The target is a PqqD family protein: MKLAVEMAVMELDGEISAVAVGEDSAKFRGMLRLNETAAEIVRMLAEDTTFEQMHKALCEQYDESAPEEIAAMLTDFLKQLDTEGLLAV

The starting binder is a nanobody, numbered sequentially along its chain: DVQLVESGGGLVQPGGSLRLSCAASGFSFSLYTMGWFRQAPGKEREFIGAIGNSGSRAYYAVSEKGRFTISRDNSKNTLYLQMNSLRPEDTAVYYCAASPLGYVPRGDPGLYNYWGQGTLVTVSS

All structures and binding effects described here are predicted by computation rather than measured in a laboratory.

## Mutant 1: L111→Y, Y114→F

In the binder's CDR3, L111 rests against target Q80 and E84, its backbone hydrogen-bonding to Q80, while Y114 hydrogen-bonds to target D76. The double mutant ranks about level with the starting design, which remains the incumbent. Y111 adds a hydrogen bond to E84, but F114, lacking a hydroxyl, only grazes D76. Gain and loss may cancel, or neither may matter much.

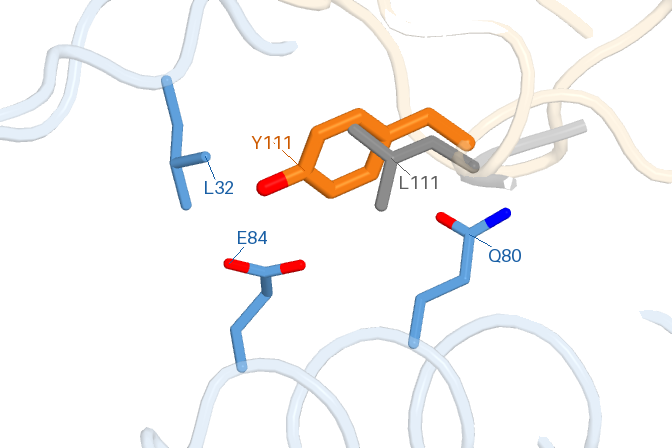
L111→Y, with the old side chain in gray, the new one in orange and target L32, Q80 and E84 in blue. Only one of the repeated predictions is pictured each time, with dashes for its possible hydrogen bonds; the discussion ignores those that don't recur across predictions.

## Mutant 2: L111→Q

The same leucine, lying against target Q80 and E84, now changes alone. Predicted binding is essentially unchanged, and the incumbent stays. Q111 gives up the packing but keeps the backbone bond to Q80, suggesting that this side chain contributes little.

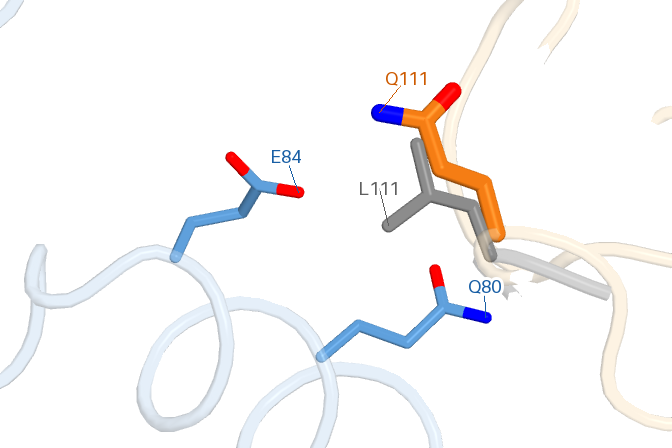
L111→Q beside target Q80 and E84.

## Mutant 3: Y32→F

Y32 in CDR1 leans on target M73 and hydrogen-bonds to D76. Removing its hydroxyl is predicted to impair binding severely. No reliable bound arrangement emerges, so the bond to D76 probably helps anchor the starting pose.

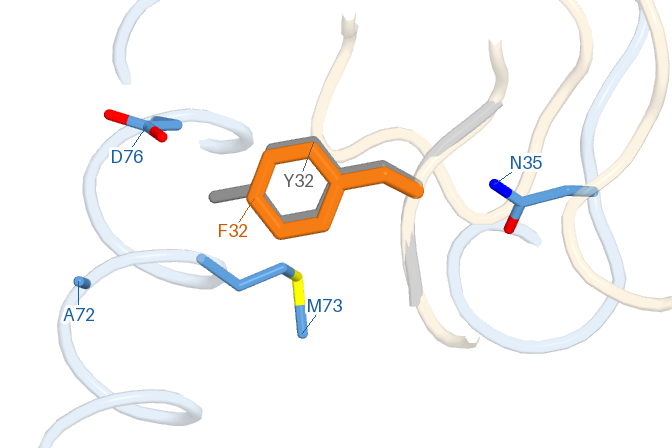
Y32→F laid onto the incumbent's pose, near target M73 and D76.

## Mutant 4: R57→S, L101→S

R57 in CDR2 forms a salt bridge with target E15 and hydrogen-bonds to the backbone of D13. L101 in CDR3 sits against target F77. Together the mutations are predicted to boost binding, and this mutant becomes the incumbent. S57 only brushes target G14 and E15, while S101 keeps the F77 contact and gains a hydrogen bond to target Q80. That bond may help, though neither serine is tested alone.

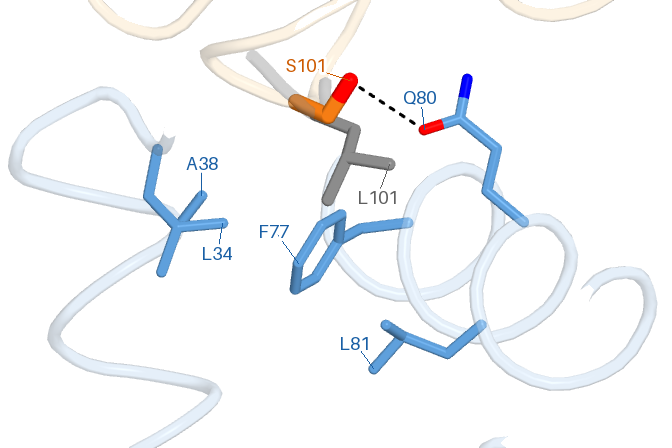
L101→S among target L34, F77, Q80 and L81.

## Mutant 5: T33→N, Y103→I, N113→Y

T33 in CDR1 hydrogen-bonds to target N35. In CDR3, Y103 lies against target R33 and pairs with its backbone, while N113 touches target D76 and hydrogen-bonds to Q80. The triple mutant ranks higher and takes over as incumbent.

The binder shifts on the target. I103 now meets target F77 and Q80, N33 both bonds to and rests on N35, and Y113 finds no lasting partner. Binder Y32 lets go of target M73 and D76, while binder S28 and L31 gain contacts with target E69. Isoleucine plausibly suits the nonpolar ring of F77, but credit cannot go to any one mutation.

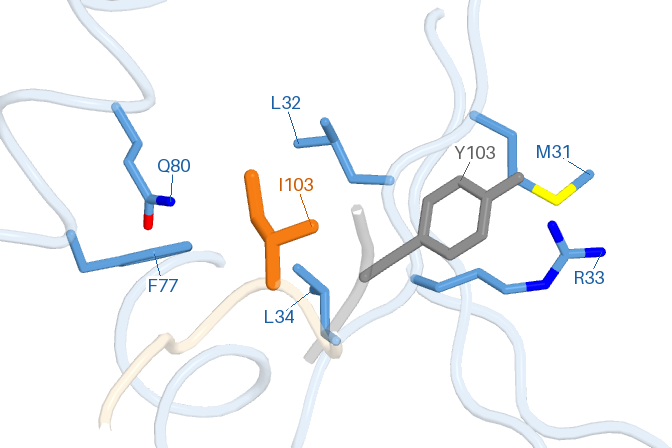
Y103→I with target R33, L34, F77 and Q80.

## Mutant 6: Y59→F, G102→F

Y59 in CDR2 now contacts target E15 and R33 and hydrogen-bonds to the backbones of I16 and L34. G102 in CDR3 pairs backbone to backbone with target N35. This mutant is predicted to bind far worse. F59 loses its hydrogen bonds, while F102 presses against a broad target patch including A38, M73 and F77. The missing hydroxyl, the added bulk or both could be responsible.

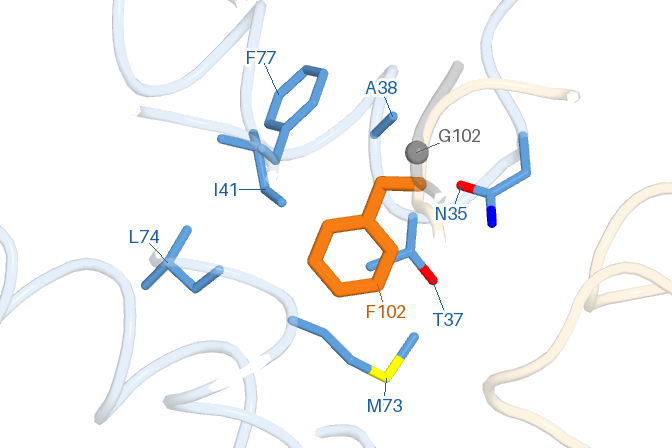
G102→F amid target N35, A38, I41, M73 and F77.

## Mutant 7: S54→Y, S57→N

Both CDR2 serines hydrogen-bond to target E36 through backbone and side chain. Replacing them is predicted to diminish binding sharply. Y54 keeps its backbone bond and reaches target Y62, and N57 bonds to the backbone of target L34, but neither side chain hydrogen-bonds to E36. Small hydroxyl-bearing residues seem well suited to surrounding that carboxylate.

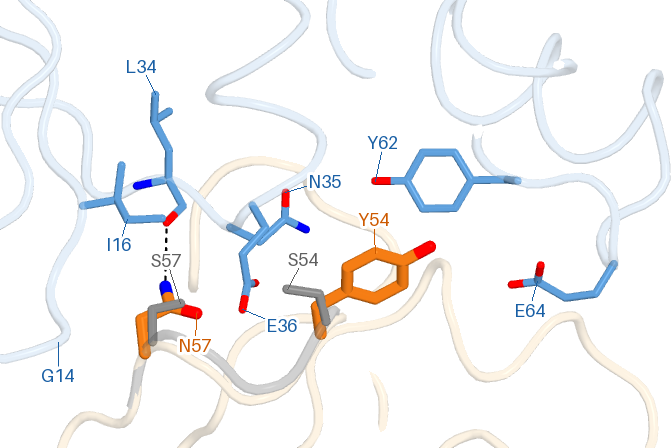
S54→Y and S57→N near target I16, L34, E36 and Y62.

## Mutant 8: N53→Q, G102→N

N53 in CDR2 rests on target N35 and hydrogen-bonds to E36, T37 and Y62. Binder G102 bonds to the N35 backbone. The pair ranks far lower than the incumbent, and the binder cannot be placed with confidence. Glutamine's extra length may break the network around position 53, although losing the glycine could also contribute.

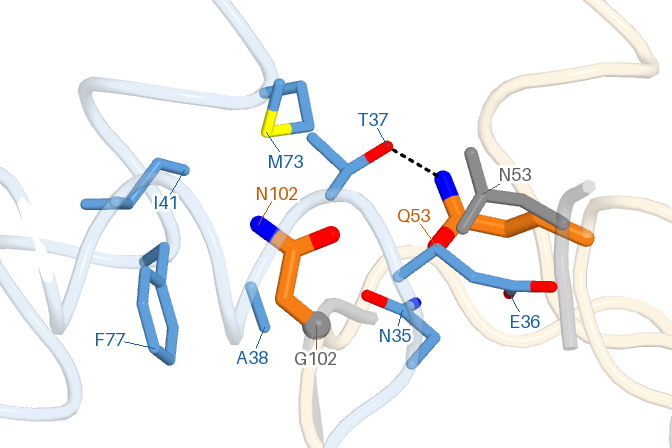
N53→Q and G102→N with target N35, E36, T37 and M73.

## Mutant 9: G102→N, I103→L

In CDR3, G102 holds the backbone of target N35, and I103 lies against target F77 and Q80. These mutations are predicted to impair binding. N102 keeps the backbone bond and adds contacts with target A38, M73 and F77, but L103 merely skims the surface, and binder S101 loses its bond to Q80. A side chain at 102, or different branching at 103, may unseat the loop.

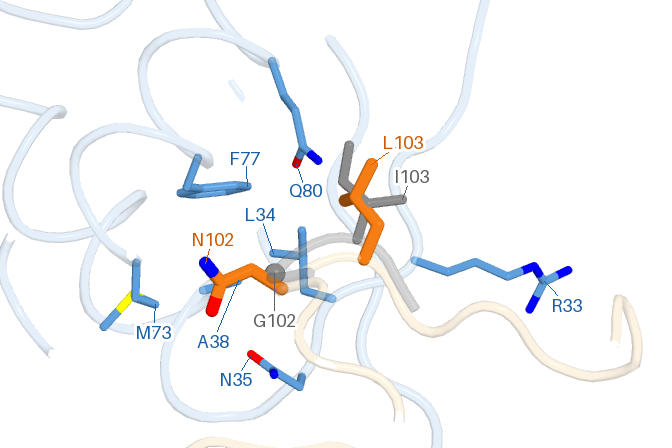
G102→N and I103→L beside target N35, A38, F77 and Q80.

## Mutant 10: S28→T, G55→K

S28 in CDR1 hydrogen-bonds to target E69, and the backbone of G55 in CDR2 to target E36. The mutant ranks lower. T28 preserves the E69 bonds and adds contact with target E64 and S65, whereas K55 and nearby S57 lose their backbone bonds to E36. Disturbance of the CDR2 turn is the likelier cause, and lysine forms no salt bridge to compensate.

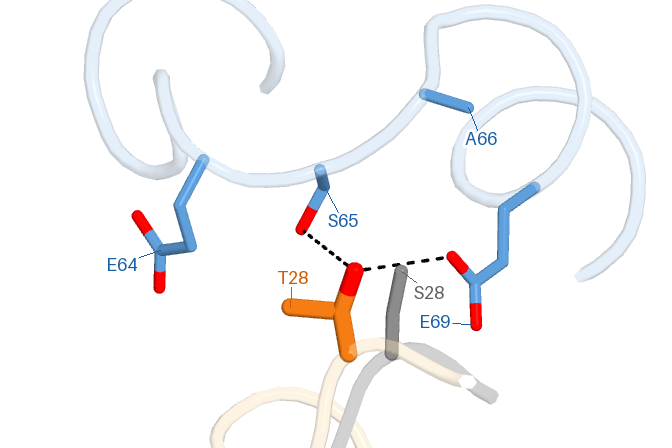
S28→T next to target E64, S65, A66 and E69.

## Mutant 11: L31→R, S54→N

L31 in CDR1 nestles among target Y62, S65, E69 and I70, and S54 in CDR2 hydrogen-bonds to target E36. With both replaced, the nanobody is predicted to bind far worse. There is no dependable pose to inspect. Arginine may fit poorly in leucine's partly nonpolar site, or asparagine may upset the bonding around E36.

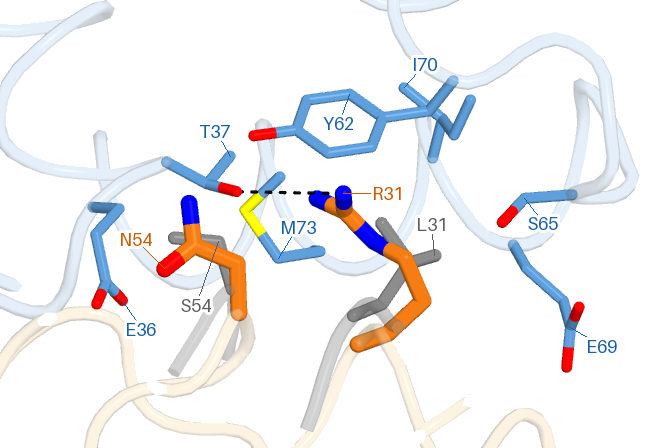
L31→R and S54→N with target E36, Y62, E69 and I70.

## Mutant 12: A58→T, G102→L, I103→R

A58 in CDR2 and G102 in CDR3 make backbone bonds with target G14 and N35 respectively, while I103 contacts target F77 and Q80. The combination is predicted to diminish binding greatly. Those backbone bonds survive, L102 adds packing, and R103 forms a salt bridge with target E84. However, binder S28 loses its backbone bond to target E69, and binder N53 and S101 lose interactions with N35. The larger residues may win their contacts by displacing others.

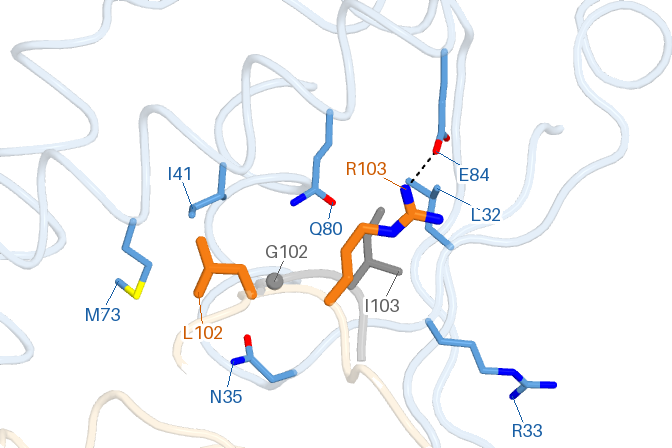
G102→L and I103→R near target N35, M73, Q80 and E84.

## Mutant 13: N53→G, S101→D

Binder N53 hydrogen-bonds to target E36, T37 and Y62, and binder S101 to target N35 and Q80. This design ranks far lower, with no trustworthy pose. Glycine cannot supply asparagine's side-chain bonds, and aspartate brings negative charge toward an already acidic surface. Either could explain the drop.

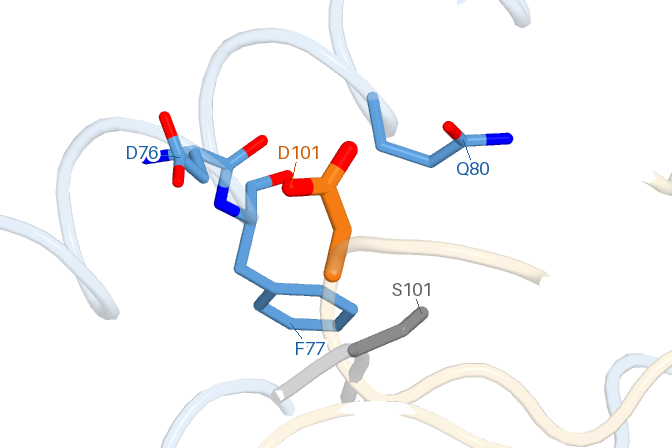
S101→D beside target D76, F77 and Q80.

## Mutant 14: S30→R

S30 in CDR1 makes only glancing contact with target Y62, E64 and S65. Arginine leaves predicted binding about the same, so it is not kept. R30 gains packing with Y62 and a salt bridge to E64, but binder L31 loses touch with target S65 and I70, perhaps an even trade.

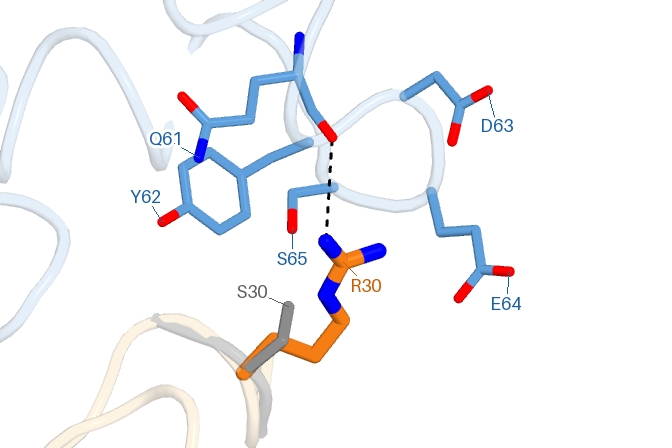
S30→R alongside target Y62, E64 and S65.

## Mutant 15: S101→N, G102→Y, R106→W

In CDR3, the backbones of S101 and G102 bond to target N35, S101 also bonds to target Q80, and R106 lies against the like-charged target R33. The mutant is predicted to bind worse. W106 removes the charge conflict and Y102 adds packing, but N101 loses the serine's bonds. As in mutant 12, binder S28 and N53 also lose contacts, again suggesting displacement by bulk at 102.

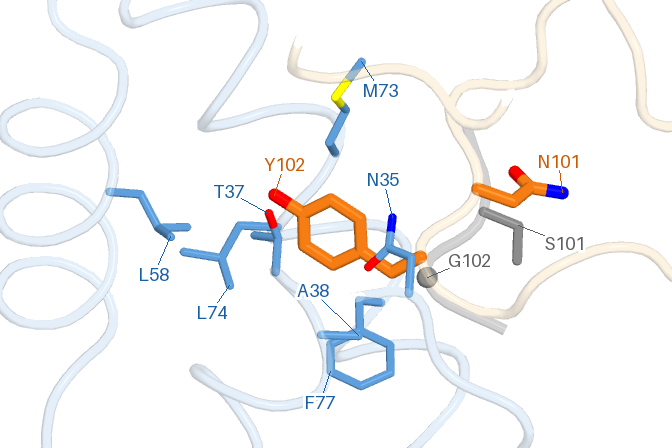
S101→N and G102→Y among target N35, A38, M73 and F77.

## Mutant 16: G52→D, P100→N, Y113→T

G52 in CDR2 scarcely reaches target N35 and E36. In CDR3, P100 grazes target M73 and Y113 has no stable contact. The three mutations are predicted to impair binding. N100 and T113 remain largely unengaged. D52 bonds to the E36 backbone but puts a negative charge near that glutamate, and binder N53 loses part of its network. Repulsion and crowding are plausible causes.

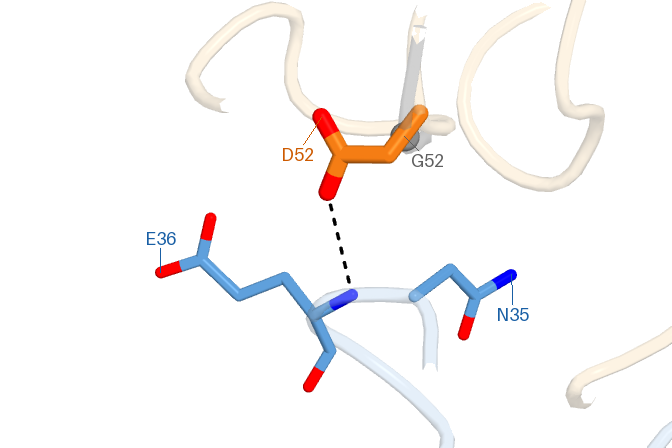
G52→D next to target N35 and E36.

## Mutant 17: N33→T

N33 in CDR1 rests on target N35 and hydrogen-bonds to it. Restoring the original threonine is predicted to improve binding, making this the incumbent. T33 keeps the hydrogen bond with less packing, so the contacts do not explain the gain. The result suggests that mutant 5 owes its advantage to Y103→I, N113→Y or both.

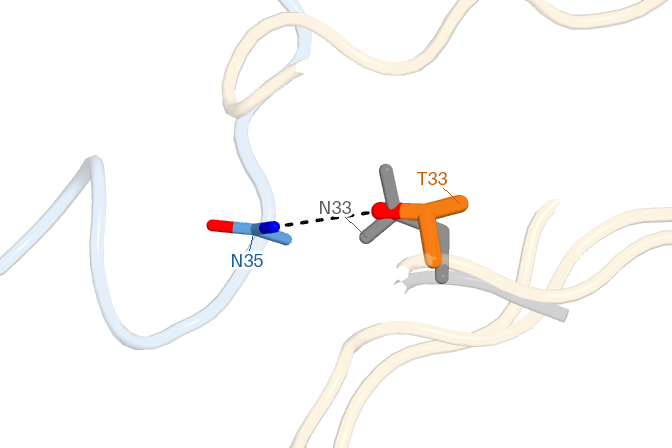
N33→T beside target N35.

## What the predictions favor

Mutant 17 is the best design overall. It carries R57→S, L101→S, Y103→I and N113→Y, ranks far higher than the start and has a confidently predicted interface.

Its sequence is: DVQLVESGGGLVQPGGSLRLSCAASGFSFSLYTMGWFRQAPGKEREFIGAIGNSGSSAYYAVSEKGRFTISRDNSKNTLYLQMNSLRPEDTAVYYCAASPSGIVPRGDPGLYYYWGQGTLVTVSS

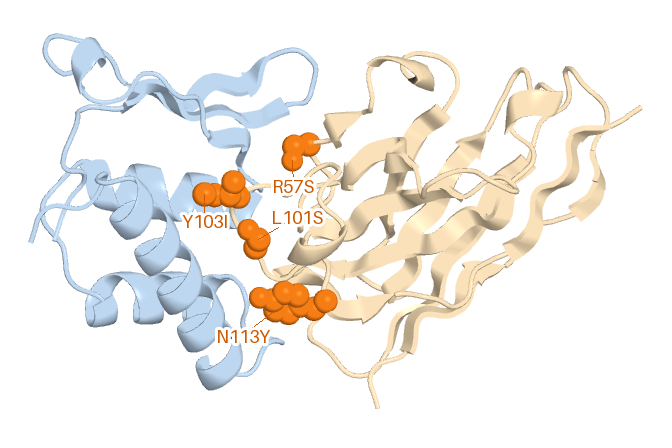
The final complex, with the target in pale blue, the binder in pale orange and side chains that differ from the start as orange spheres.

The predictions favor a compact, polar CDR2 wrapped around target E36. Binder S54, G55, S56 and S57 supply hydrogen bonds to it, N53 extends the network to target T37 and Y62, and the hydroxyl of binder Y59 reaches the target backbone. In CDR1, they favor a small hydrogen-bonding residue at 28 for target E69, leucine at 31 against target Y62 and I70, and threonine over asparagine at 33.

In CDR3, the preferred pattern is serine at 101 for target Q80, glycine at 102 against target N35, and branched nonpolar residues next, with I103 on target F77 and V104 along target R33 to N35.

The predictions disfavor replacing binder N53, adding bulk or charge to the CDR2 turn, and placing a side chain at 102. Most of these preferences are inferred from combined mutations, so individual contributions remain uncertain. Across the series, extra packing or a new salt bridge is not enough to improve predicted binding when the hydrogen bonds around target N35 and E36 are disturbed.